The target is a bacterial UPF0033 domain-containing protein.

Target sequence: MIEKTEQNKIEIDMRGQVCPACLLVAMDHMNKNRAPLQSGAARLCIKTDNREATNTIPITARNMGYSSKVEKKDNFYEICVGIIPPTGSHK

Starting minibinder sequence: SDKEMKALIAKIRARLEKYGGKADDIKALLDVLEEIKSPDERIDIVKYMLRMVEERGLDDELKKLLERLLRVVR

Predicted starting complex, target first:
Amino acid sequence: MIEKTEQNKIEIDMRGQVCPACLLVAMDHMNKNRAPLQSGAARLCIKTDNREATNTIPITARNMGYSSKVEKKDNFYEICVGIIPPTGSHK
Amino acid sequence: SDKEMKALIAKIRARLEKYGGKADDIKALLDVLEEIKSPDERIDIVKYMLRMVEERGLDDELKKLLERLLRVVR
């Protein structure tokens, strides 16, 4: 039996946006997509060059019952929210 | 002051408990207010919370507490 679960990726590019736009747009999407984000059917990924968002978005995600993961790329941060499978860590 | 802001946040958080998961996003934004240093950013966040309370038809006491918080963060 092949794994039947597919996690849809919702991408939002917020590079160039000023505070607190990244957080508020992320909150809006977390609310509008709550069911697929909570079930693991989807994850929300935000691209931002705002370092503050790498703190505030994970705080809000955690309090809303989501997992989050922050990755620093060369020129920006990517923040993913939802039920994020851990890599190299225990649950 | 920070003391007044923290006291109002505690009152708002306590009242939000009766809404459970229905208000977890508002509870999350209360935590962010303590992380944010810019008054303009705090104002925007509190205004967003007020809009959520209004749109969801939550109670008037939450609205009044948030309006008071808006004055404190300015």

All structures here are predicted, and every binding outcome is computed from those models rather than measured.

The first candidate carries D24A, and its predicted effect on binding is detrimental. In the parent, the best design so far, D24 on the binder's second helix forms a salt bridge with target R34 and rests against target M64. Alanine has no charge to offer R34 and only grazes M64, which probably explains the loss.

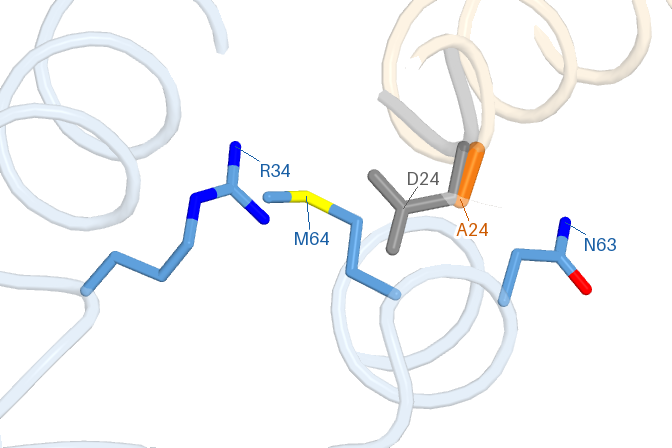
D24A near target R34, N63 and M64, with the old side chain in gray, the new one in orange and target residues in blue. These views use one predicted model apiece and draw its polar contacts as dashes; some don't hold up in repeat predictions, and the text doesn't count them.

With D44E in place, the target is predicted to be engaged better than by the parent. This third-helix position lies against target loop residue P20 before and after, while binder D25 loses its contact with target M27. Glutamate keeps the charge and adds a methylene that may fit the proline ring better, though the contacts show no clear cause. D44E is carried forward.

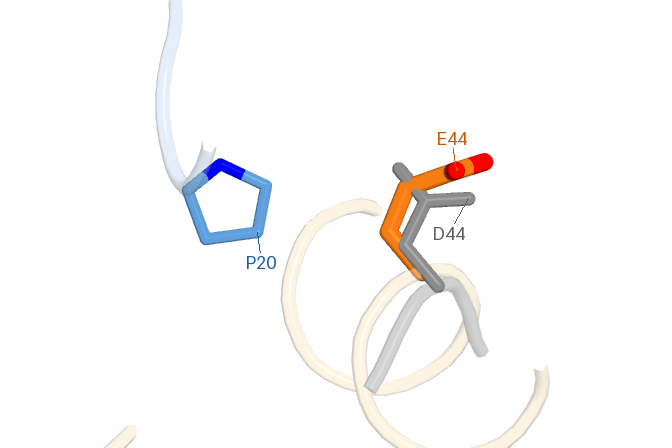
D44E beside target P20.

The next candidate combines A28R and E41I, and its predicted binding is far worse. In the parent, A28 on the second helix sits against target T60 and N63, and E41 on the third touches target C19. The variant cannot be placed reliably on the target. Arginine may be too large for the alanine's space, but either mutation could be responsible.

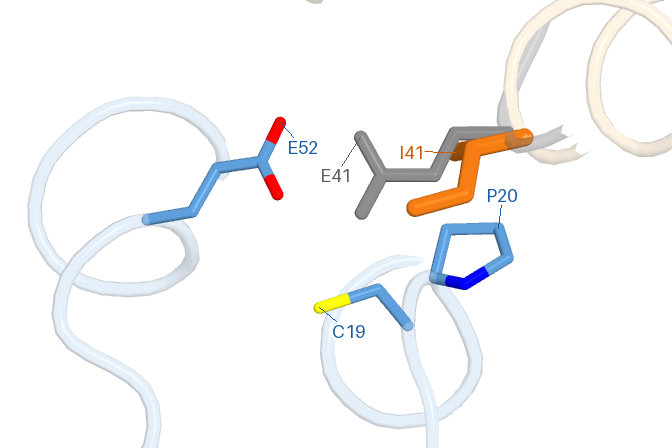
E41I laid onto the parent's pose, with target C19, P20 and E52.

The binder with D24M is predicted to underperform the parent. Methionine keeps the contact with target M64 but cannot form the salt bridge to R34. Elsewhere, binder V32 gains target T60 and binder Y48 a hydrogen bond to target D28, while binder A28 and I36 lose target N63 and E52, respectively. Taken with D24A, this suggests that nonpolar contact is no substitute for the charge at position 24.

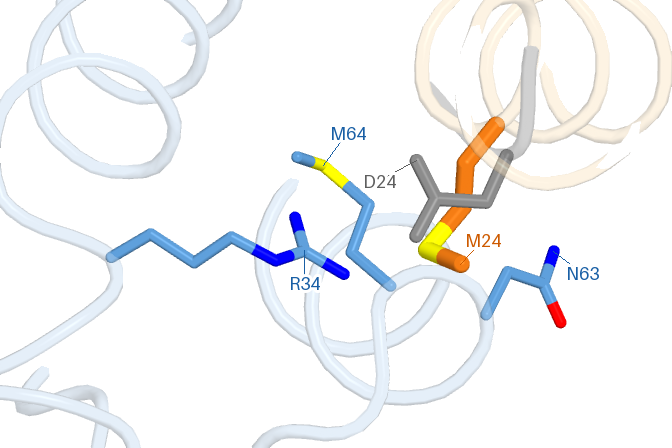
D24M with target R34, N63 and M64.

Swapping in R56Y is expected to leave a weaker binder. Both arginine and tyrosine at this third-helix position only brush target N31. The differences appear on the second helix, where binder D24 loses its salt bridge to target R34 and binder A28 its contact with target N63. The cost may therefore be indirect, through a small change in how the binder sits.

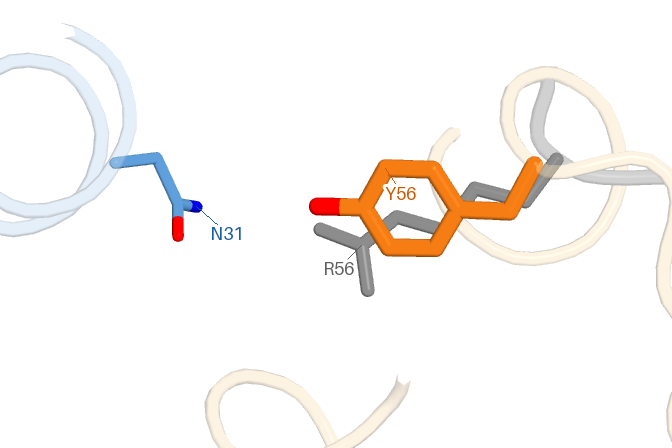
R56Y near target N31.

For this binder, A28Q together with I45L greatly hinders predicted binding. The parent's A28 fits against target T60 and N63, and its I45, on the third helix, against target P20. No dependable bound arrangement emerges for the variant. Glutamine adds bulk and leucine moves a side-chain branch, and this candidate cannot separate their effects.

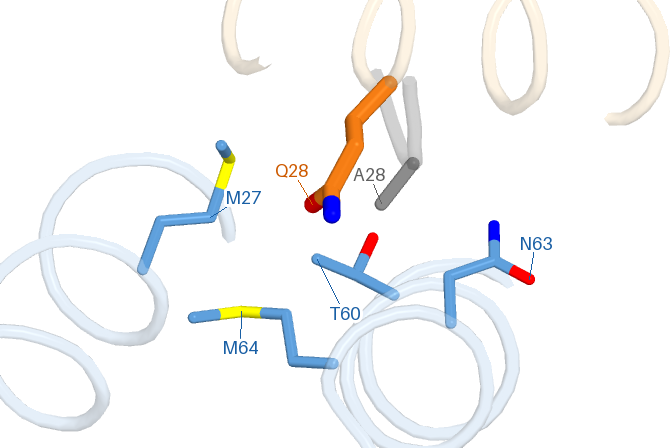
A28Q among target M27, T60, N63 and M64.

The computed effect of E41W on binding is unfavorable. Binder E41 touches target C19 and lies close to the like charge of target E52. Tryptophan removes that pairing, hydrogen-bonds to the C19 backbone and lies against C19, P20 and E52, while binder D25 regains target M27. These contacts look like gains and do not explain the result.

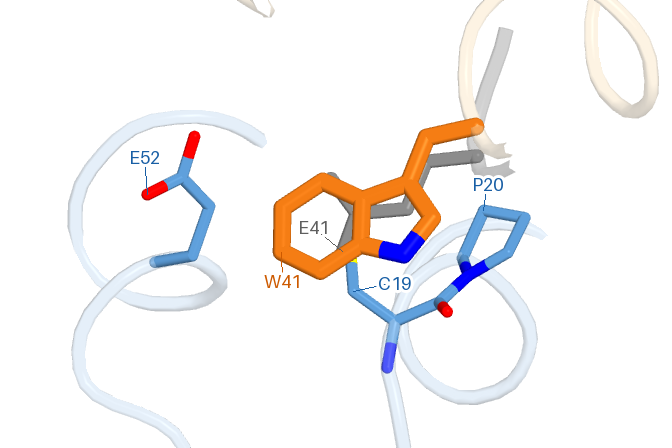
E41W with target C19, P20 and E52.

D24A comes up again, now on the parent that carries D44E, and the target is predicted to be engaged less well. As before, the salt bridge to target R34 disappears and only a faint contact with M64 remains. The same result in both backgrounds supports a need for the acidic side chain.

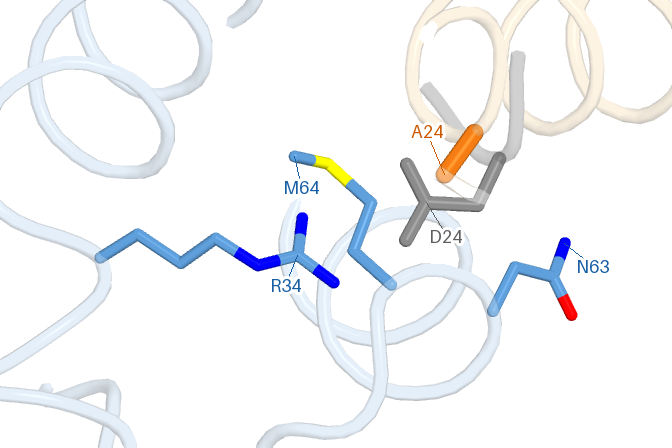
D24A in the D44E background, with target R34, N63 and M64.

The V32F candidate is judged far worse than the parent in predicted binding. V32, on the binder's second helix, nestles among target L23, T56 and I59. With phenylalanine there, the model finds no convincing way to dock the binder. A site that suits a compact, branched side chain probably has no room for an aromatic ring.

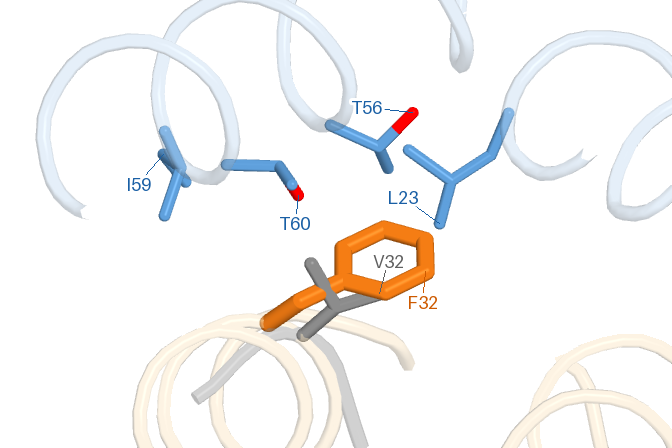
V32F among target L23, T56, I59 and T60.

The binder with L29W and R56S is predicted to fall far short of the parent. L29, on the second helix, touches target M27, and tryptophan extends that contact to T60 and M64. Serine at 56 gives up the arginine's light touch on target N31.

The binder also shifts on the target. Its D24 loses both R34 and M64, and its D25 trades a hydrogen bond to N31 for a salt bridge with R34. Binder V32 gains target T60, and binder E35 pairs with target R62. The large indole plausibly pushes the helix out of place, although its effect is not separated from that of R56S.

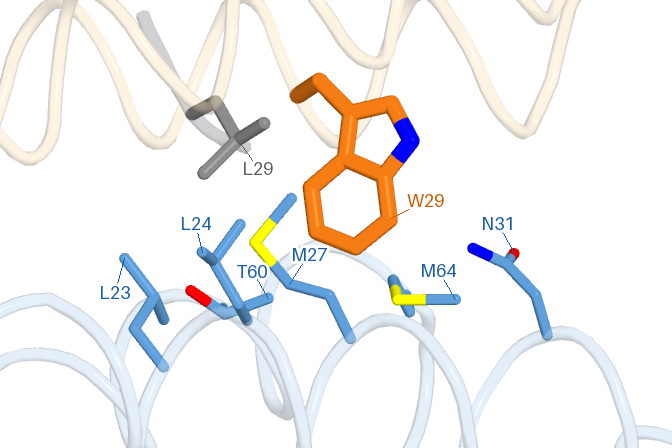
L29W with target L23, L24, M27, N31, T60 and M64.

Swapping in A28F and E41K is expected to make a much weaker binder. No trustworthy complex is modelled, so what becomes of the contacts from binder A28 to target T60 and N63, and from binder E41 to target C19, is unknown. Lysine could in principle complement target E52, whereas phenylalanine seems hard to fit where alanine meets the target helix. Every larger residue at 28 so far accompanies an uncertain pose, but always alongside a second mutation.

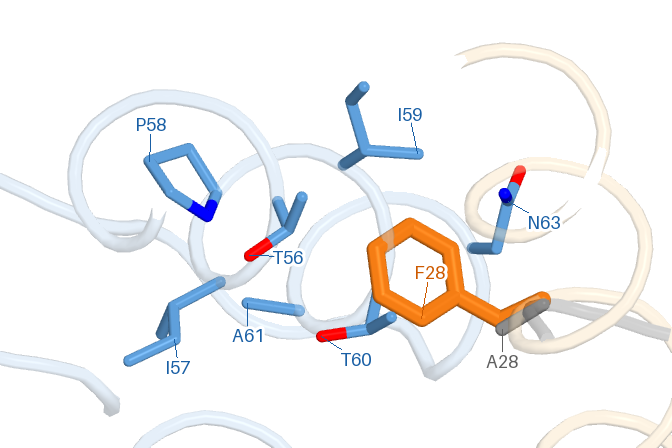
A28F laid onto the parent's pose, with target residues T56 to A61 and N63.

For this binder, D31N hinders predicted binding. Aspartate and asparagine at this second-helix position both hydrogen-bond to target N63. Elsewhere, binder D25 regains target M27, and I36, in the loop after the second helix, loses target E52. A charged carboxylate may be the better hydrogen-bond acceptor, but the contacts do not settle the cause.

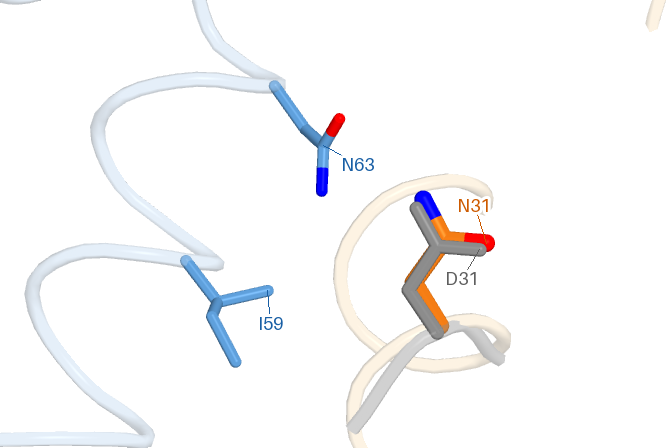
D31N near target I59 and N63.

The predicted effect of D25Y on binding is strongly detrimental. In the parent, D25 on the second helix hydrogen-bonds to target N31 and lies against M64. The tyrosine variant has no well-defined position on the target. A large ring replacing a short carboxylate probably crowds the site and disrupts the hydrogen bond.

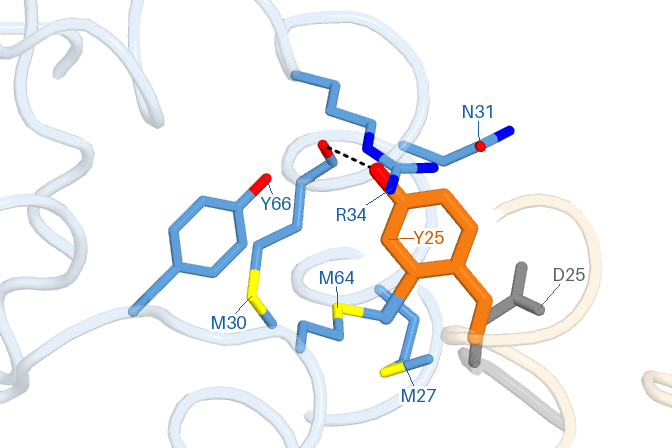
D25Y among target M27, M30, N31, R34, M64 and Y66.

With E34K and R56K in place, the target is predicted to be engaged better than by the parent. Position 34, on the binder's second helix, makes no lasting target contact with either side chain, and lysine at 56 skims target N31 much as arginine does. The visible gain is at binder Y48, on the third helix, which now lies against target D28 and hydrogen-bonds to it. The benefit seems indirect and cannot be assigned to either mutation. Both are carried forward.

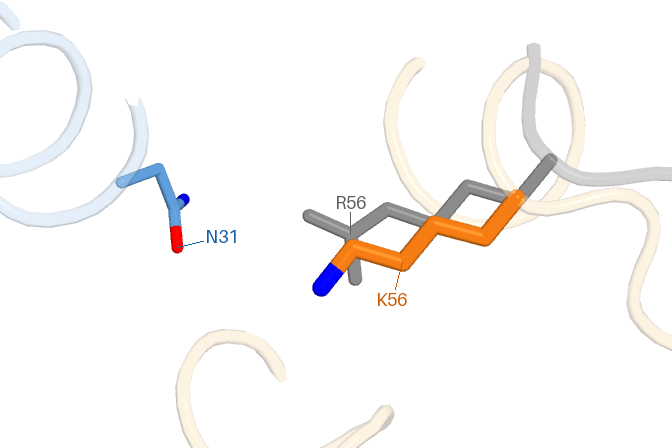
R56K near target N31.

The candidate with E41K alone is judged worse in predicted binding. Lysine turns the like-charge pairing with target E52 into a salt bridge and still touches C19, but loses the contact that glutamate makes with P20 in this parent. That loss cannot be a general explanation, since E41W touches P20 and also does worse. This candidate does keep a defined pose, hinting that A28F is the main difficulty in the earlier pair, though the parents differ.

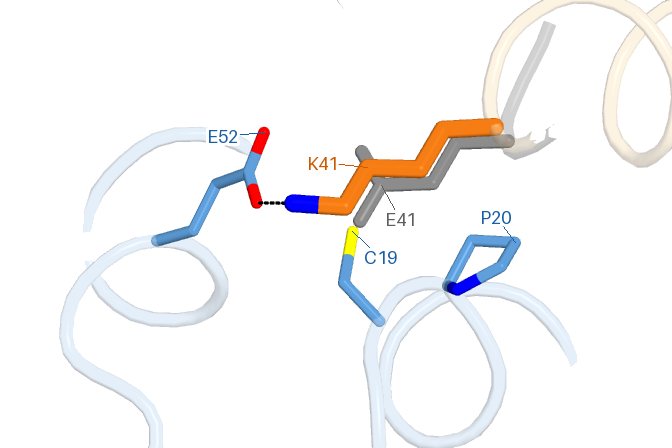
E41K with target C19, P20 and E52.

The binder with M52L and E55R is predicted to outbind the parent. Both positions are on the third helix. Leucine at 52 only grazes target N31, as methionine does. E55 has no persistent target contact, whereas arginine just reaches target D28. Replacing a negative charge with a positive one near that aspartate may help, but the contact is marginal and neither mutation is tested alone. Both stay in the parent.

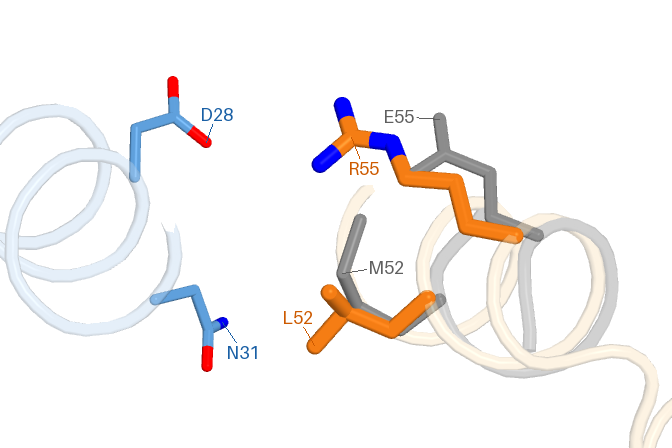
M52L and E55R near target D28 and N31.

Swapping in I45L by itself is expected to leave a much weaker binder. Leucine lies against target P20 just as isoleucine does, so the contacts do not account for the size of the drop. Isoleucine's branch close to the backbone may matter for the fit to the proline or for the binder's own packing. I45L could thus explain much of the earlier result with A28Q, leaving the effect of that glutamine unknown.

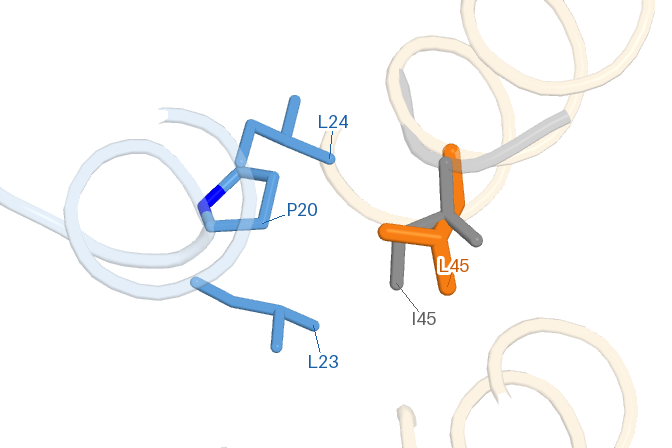
I45L near target P20, L23 and L24.

The best design overall carries E34K, D44E, M52L, E55R and R56K. Its interface is modelled with confidence, and its predicted binding is far better than that of the starting design.

Final sequence: SDKEMKALIAKIRARLEKYGGKADDIKALLDVLKEIKSPDERIEIVKYMLRLVERKGLDDELKKLLERLLRVVR

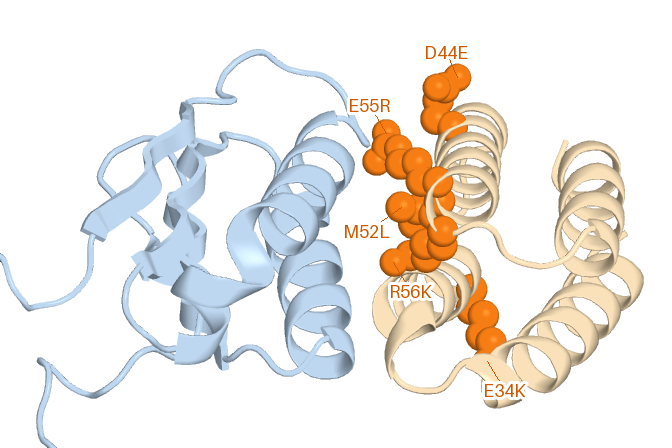
The final complex, with the target in pale blue, the binder in pale orange and side chains that differ from the start as orange spheres.

Against this target, the predictions favor a second helix with acidic side chains at binder positions 24, 25 and 31: D24 for the salt bridge to target R34, and D25 and D31 for hydrogen bonds to target N31 and N63. Among them, compact nonpolar residues fit the target surface, with A28 against T60 and N63, L29 against M27, and V32 against L23, T56 and I59. Binder I36 adds a contact with target E52.

On the third helix, the models favor glutamate at 44 and isoleucine at 45 against target P20. Glutamate at 41, beside target C19, is preferred to tryptophan or lysine despite the nearby target E52. Binder Y48 covers target L24, M27 and D28 and hydrogen-bonds to D28. Predicted gains come from a conservative change at 44 and from changes at the margins, with K34 and K56 supported only as a pair, and likewise L52 and R55.

The predictions argue against removing the charge at 24 or 31, placing aromatic rings at 25, 32 or 56, and exchanging isoleucine for leucine at 45. Extra bulk at 28 or 29 also looks risky, though that evidence comes only from double mutants. An added contact or salt bridge is not in itself enough to improve predicted binding.